A phenylalanine on a helix, with a strand running nearby, is the landmark of this site on the target, a YbaB/EbfC family DNA-binding protein from Pseudonocardiaceae.

Target sequence: MQNGTDDHDLGEMRETYERLADGIRKFRDELTDMRVTADSADGLVSATVSGRGELVELHIDPRVFHAPDSRRLAEQIMGTIRFAAGCARQDVFELAKPFLPPDAEIDRTDVDFDPSLHQLDRALGRTR

Starting binder, a nanobody: QVQLQESGGGLVQAGGSLRLSCAASERTSSRYVVGWFRQGPGKEREFAAAILWKYGFTYYADSVKGRFTISRDNDKNTVYLQMNSLKPDDTAVYYCAAVNRGYKYVGGRPSAYDYWGQGTQVTVSS

All structures and outcomes here are computed rather than measured, so real binding may differ. Numbering runs sequentially along each chain, not by an antibody scheme. Each candidate edits the parent, the best binder so far.

## Candidate 1

What is the predicted effect on binding of glutamate in place of Tyr32 and valine in place of Leu52?

Decline. CDR1 trades an aromatic ring for a negative charge, and CDR2 gets a shorter hydrophobic side chain. Neither the starting design nor this variant docks reliably, so contacts cannot explain the difference.

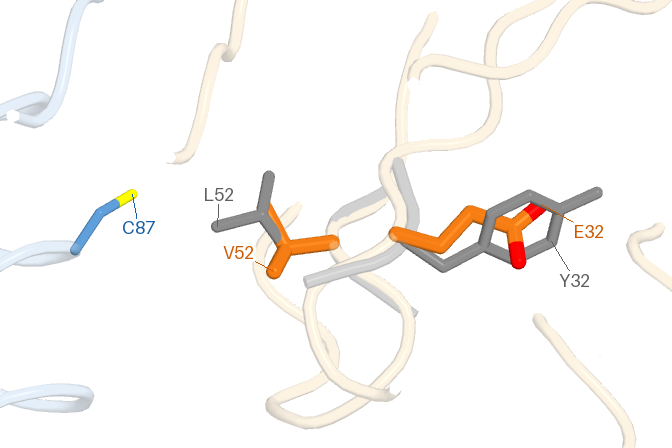
Valine in place of Leu52 and glutamate in place of Tyr32 are shown with target Cys87, with old side chains gray, new ones orange and target residues blue. In every panel, a dashed line is a polar contact in that particular model; some don't hold up in repeat predictions, and the text doesn't count them.

## Candidate 2

True or false: tryptophan in place of Tyr55, aspartate in place of Tyr59 and serine in place of Arg109 make a weaker binder?

True, by prediction. CDR2 gains a larger ring and an acid, while CDR3 loses a positive charge. The binder's placement stays uncertain, and no single edit can be blamed.

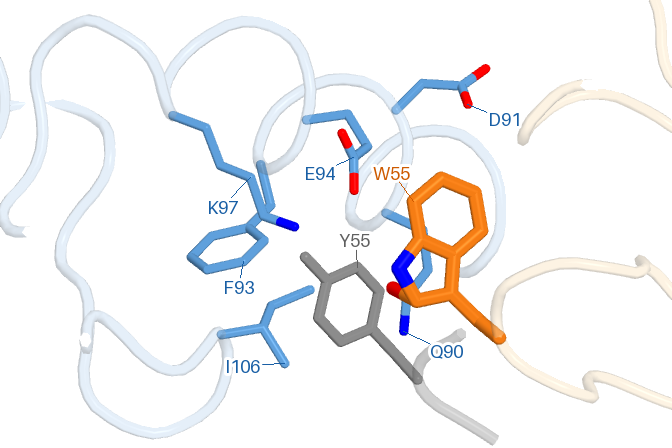
Tryptophan in place of Tyr55 is shown with target Gln90, Phe93, Glu94 and Lys97.

## Candidate 3

How does glutamate in place of Val33 affect complex formation?

Complex formation is predicted to be disfavoured. A charge may be poorly tolerated where CDR1 has a small hydrophobic residue, though there is no dependable complex to check this against.

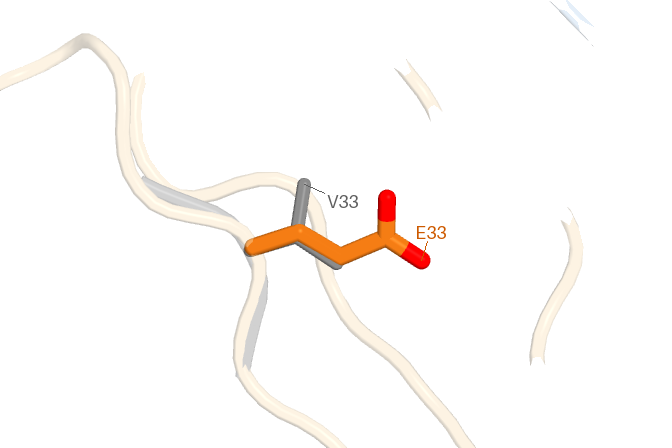
Glutamate in place of Val33 is shown with no target residue close enough to draw.

## Candidate 4

For tighter binding, is it worth synthesizing the variant with phenylalanine in place of Leu52, leucine in place of Gly107 and tryptophan in place of Arg109?

No, it is expected to bind worse. These edits add hydrophobic bulk to CDR2 and CDR3 without giving the binder a definite seat on the target.

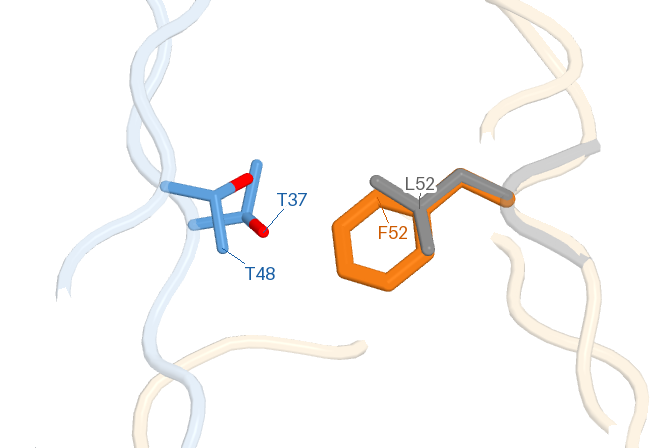
Phenylalanine in place of Leu52 is shown with target Thr37 and Thr48.

## Candidate 5

Could isoleucine in place of Tyr59 and leucine in place of Arg109 weaken the interaction?

Yes, weakening is predicted. Both edits replace side chains that can hydrogen bond with plain hydrocarbon, but the docking is too uncertain to show whether any bond is lost.

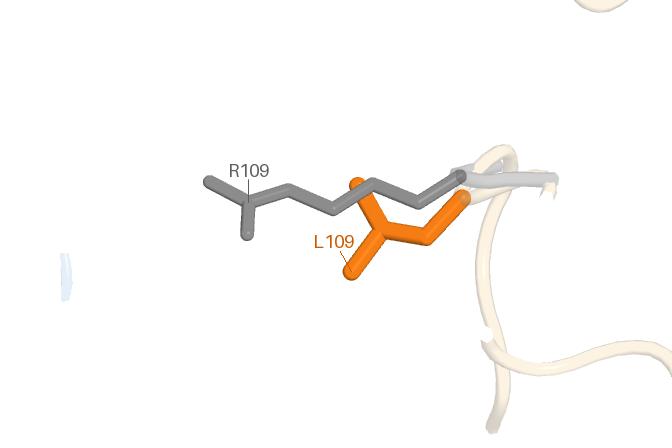
Leucine in place of Arg109 is shown with no target residue in drawing range.

## Candidate 6

Which word describes the expected change in binding with phenylalanine in place of Tyr32 and aspartate in place of Gly107?

Decline. CDR1 keeps its ring but loses a hydroxyl, and a flexible CDR3 position becomes acidic. Without a trustworthy interface, the cause stays open.

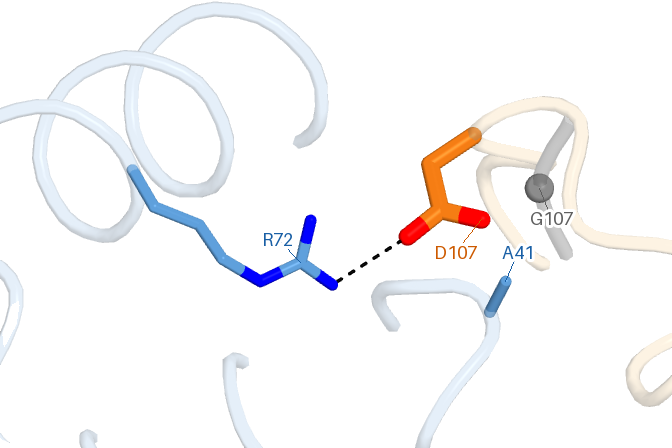
Aspartate in place of Gly107 is shown with target Ala41 and Arg72.

## Candidate 7

True or false: aspartate in place of Val33 and glycine in place of Tyr59 weaken binding?

True, computed binding is weaker, and the placement is again unsettled. Both acids tried at binder position 33 accompany a decline, although here removing the CDR2 ring could also matter.

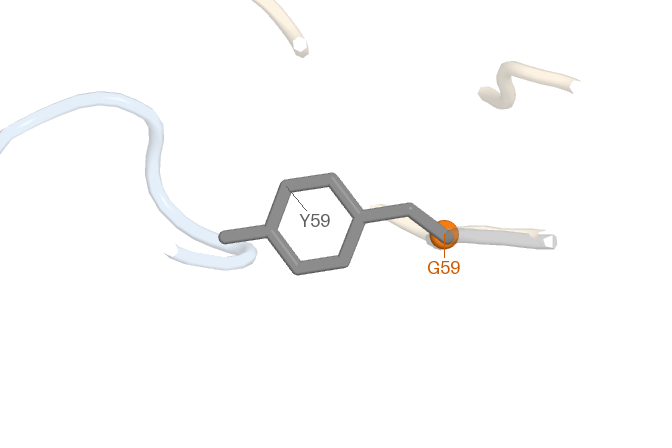
Glycine in place of Tyr59 is shown with no target residue near enough to include.

## Candidate 8

What do tryptophan in place of Tyr59 and histidine in place of Arg109 do to complex formation?

They are predicted to disfavour it. CDR2 stays aromatic at this position, while CDR3 gets a shorter, mostly neutral side chain. No reliable contacts are available to separate their effects.

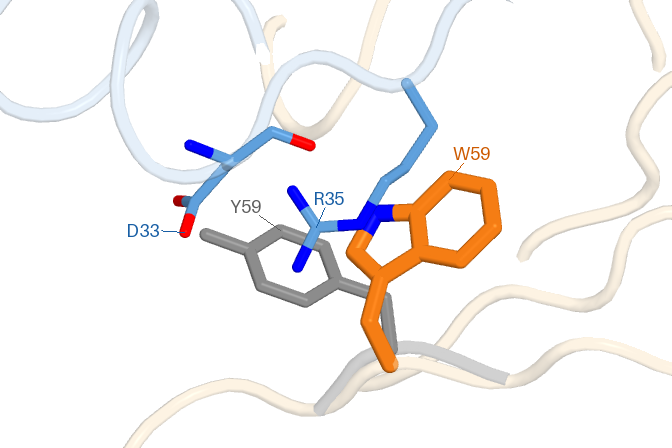
Tryptophan in place of Tyr59 is shown with target Asp33 and Arg35.

## Candidate 9

Is a variant with glutamine in place of Leu52 and glutamate in place of Tyr59 worth making for tighter binding?

No, its predicted binding is worse. Making CDR2 more polar in this way leaves the docking unresolved. The starting design remains the parent.

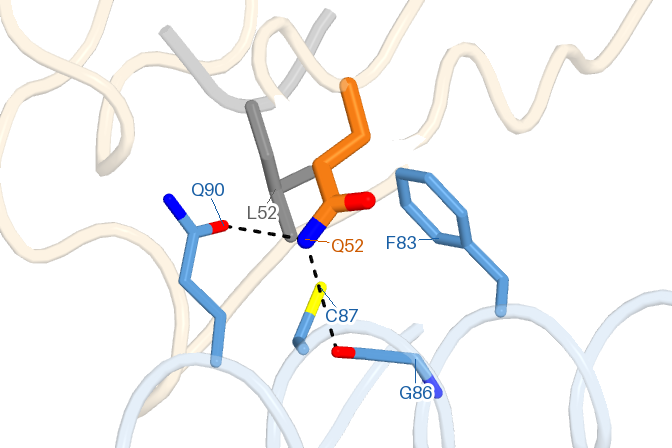
Glutamine in place of Leu52 is shown with target Phe83, Gly86, Cys87 and Gln90.

## Candidate 10

Could leucine in place of Gly108 weaken the interaction?

Unlikely; it is predicted to strengthen it greatly, and the binder now takes a well-defined position. In CDR3, Leu108 rests against target Ala41 and the landmark Phe83, while its backbone hydrogen bonds to that of target Asp39.

Glycine is very flexible and has no side chain to bury. Leucine plausibly both covers this hydrophobic patch and steadies CDR3 beside the target strand. This candidate becomes the parent.

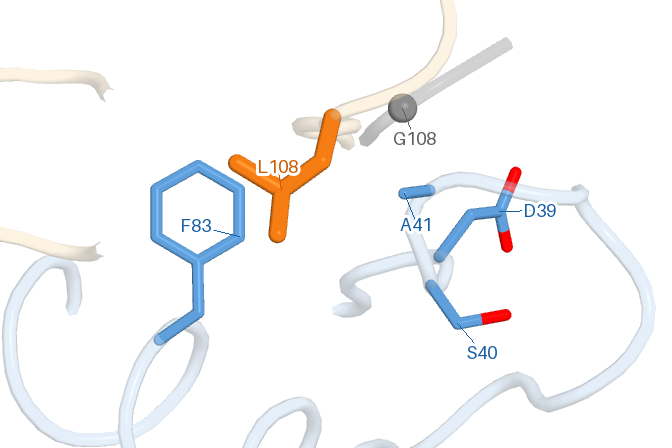
Leucine in place of Gly108 is shown with target Asp39, Ser40, Ala41 and Phe83.

## Candidate 11

What happens to predicted binding with tyrosine in place of Lys104?

Decline, and a steep one. In the parent, this CDR3 lysine makes a backbone-to-backbone hydrogen bond with target Thr37, whereas the variant no longer docks convincingly. Tyrosine offers the same backbone groups, so that contact does not explain the loss.

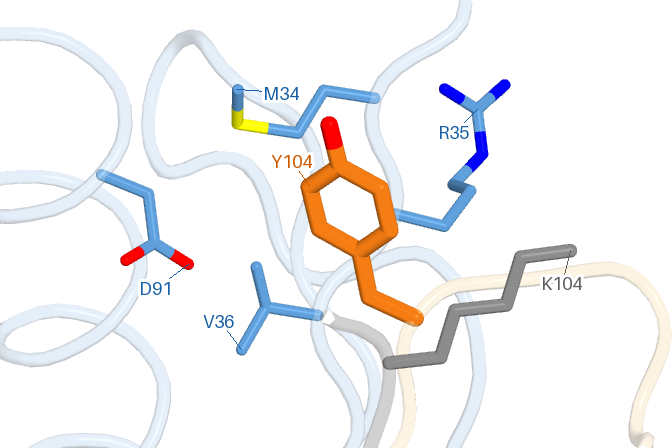
Tyrosine in place of Lys104 is shown with target Met34, Arg35, Val36 and Asp91.

## Candidate 12

True or false: serine in place of Phe57, together with tyrosine in place of Lys104, makes a weaker binder?

True, it is predicted to be far weaker, with no settled placement. The parent's Phe57, in CDR2, lies against target Gly86, Arg89, Gln90 and Ile106, a surface that serine is probably too small to cover. Yet the tyrosine edit alone already causes a large decline, so the cost of losing Phe57 is unknown.

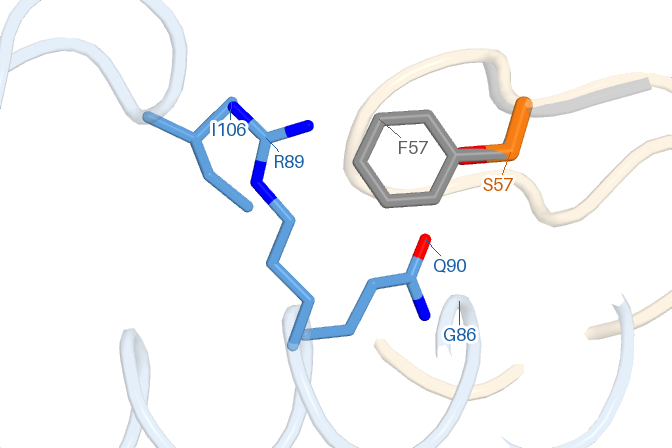
Serine in place of Phe57 is shown with target Gly86, Arg89, Gln90 and Ile106.

## Candidate 13

How does complex formation respond to glycine in place of Tyr55?

It is predicted to be strongly disfavoured. The parent's Tyr55, in CDR2, nestles against target Gln90, Phe93, Glu94 and Ile106, and hydrogen bonds to Glu94 and Lys97. Glycine only grazes target Asp107.

Nearby, binder Lys54 loses its salt bridge to target Glu94, and binder Phe57 loses contact with target Ile106. A new hydrogen bond from binder Ser30 to target Glu94 does not appear to compensate. Tyrosine probably suits this mixed surface by offering both a broad ring and a polar tip, and the parent keeps it.

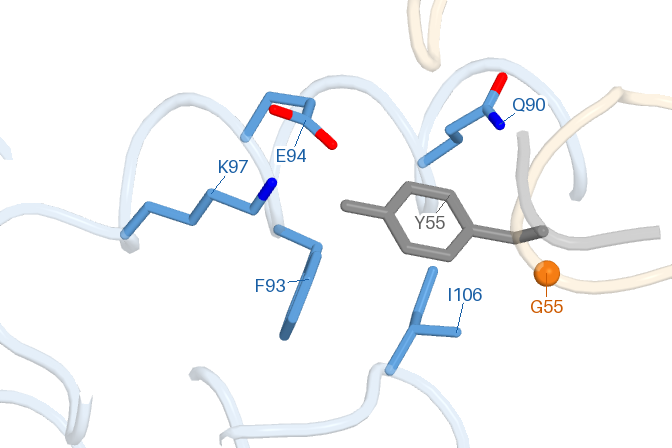
Glycine in place of Tyr55 is shown with target Gln90, Phe93, Glu94, Lys97 and Ile106.

## Candidate 14

If the goal is tighter binding, is the variant with leucine in place of Thr28 and tyrosine in place of Lys104 worth synthesizing?

Yes, it is expected to bind better. Neither threonine nor leucine at CDR1 position 28 touches the target consistently, and Tyr104 keeps the backbone bond to target Thr37. Binder Arg109 gains contact with target Asp42, while binder Lys54 loses its salt bridge to target Glu94 and binder Leu108 its backbone bond to target Asp39.

Only Leu28 separates this design from candidate 11, so it makes the difference when Tyr104 is present, though the contacts do not show how. An effect on loop shape is one possibility. Both edits join Leu108 in the parent.

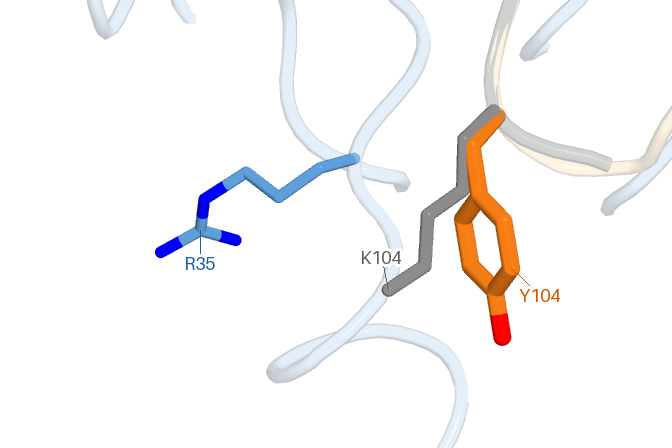
Tyrosine in place of Lys104 is shown with target Arg35.

## Candidate 15

Could tyrosine in place of Arg31, arginine in place of Tyr103 and asparagine in place of Gly107 weaken the interaction?

Unlikely; the modelled interaction is stronger. In CDR1, position 31 gives up a salt bridge with target Asp91 and instead lies against target Gln90 and Glu94. The CDR3 positions make only glancing contacts: Tyr103 brushes target Arg35, Val36 and Asp91, and Arg103 just Asp91; Gly107 brushes target Asp39 and Phe83, and Asn107 just Asp39.

Elsewhere, binder Leu52 gains packing with target Phe83, and binder Tyr104 with target Met34. Binder Tyr59 shifts from target Arg82 to Gly79, and binder Arg109 leaves target Asp42. Better packing may outweigh the lost salt bridge, but no edit can be credited alone. All three pass into the parent.

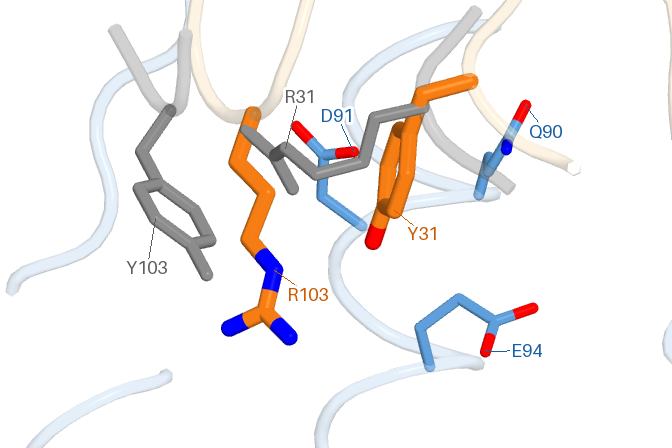
Tyrosine in place of Arg31 and arginine in place of Tyr103 are shown with target Gln90, Asp91 and Glu94.

## Candidate 16

Which word sums up the predicted effect on binding of leucine in place of Ser30 and leucine in place of Val106?

Decline, by a wide margin, and the binder loses its defined position. In the parent, CDR1 Ser30 makes a backbone hydrogen bond with target Gln90. CDR3 Val106 pairs its backbone with target Thr37 and Asp39 and fits against target Ala38, Phe83 and Cys87.

The longer leucine may crowd that space, and it favours strand geometry less than valine does. The edit at position 30 could also be responsible. Neither is kept.

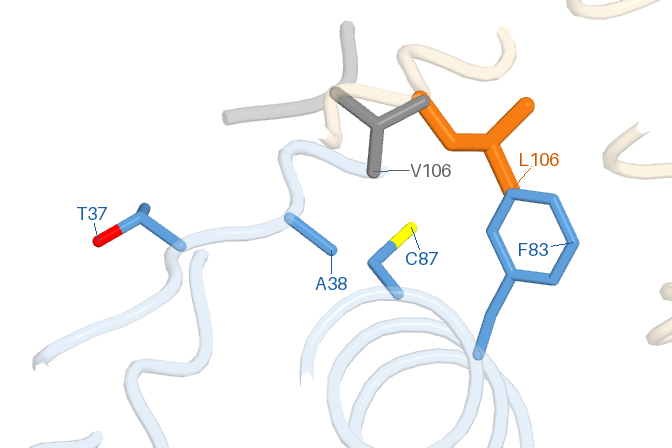
Leucine in place of Val106 is shown with target Thr37, Ala38, Phe83 and Cys87.

## What the target wants

The best design is candidate 15, predicted to bind far better than the start. It carries Leu28, Tyr31, Arg103, Tyr104, Asn107 and Leu108.

Its sequence: QVQLQESGGGLVQAGGSLRLSCAASERLSSYYVVGWFRQGPGKEREFAAAILWKYGFTYYADSVKGRFTISRDNDKNTVYLQMNSLKPDDTAVYYCAAVNRGRYYVNLRPSAYDYWGQGTQVTVSS

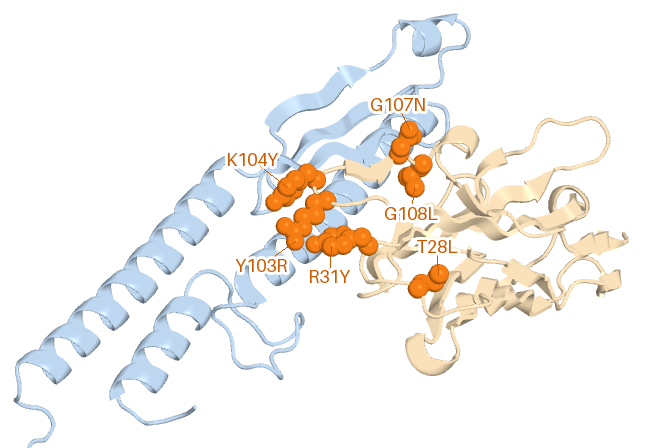
The final complex is shown with the target pale blue, the binder pale orange and the side chains that differ from the start as orange spheres.

The predictions favour a CDR3 that pairs with the target strand. In the final complex, binder Tyr104, Val106 and, once again, Leu108 make backbone bonds along target Thr37 and Asp39. Hydrophobic side chains at binder positions 106 and 108 cover target Phe83, helped by CDR2 Leu52 and Tyr59. Leucine at 108 is the clearest single gain.

Along the target helix from Gly86 to Glu94, the predictions favour aromatic rings at binder positions 31, 55 and 57, with the most direct evidence for Tyr55. Positive side chains meet the site's acids, as binder Arg101 forms a salt bridge with target Asp91 and binder Arg109 with target Asp39.

The predictions argue against stripping the side chain from binder position 55, placing an acid at 33, or introducing Tyr104 without Leu28. Enlarging Ser30 and Val106 together also fares badly, as does every combination that replaces Leu52, Tyr59 or Arg109, so these binder residues are best kept until their edits are tested singly.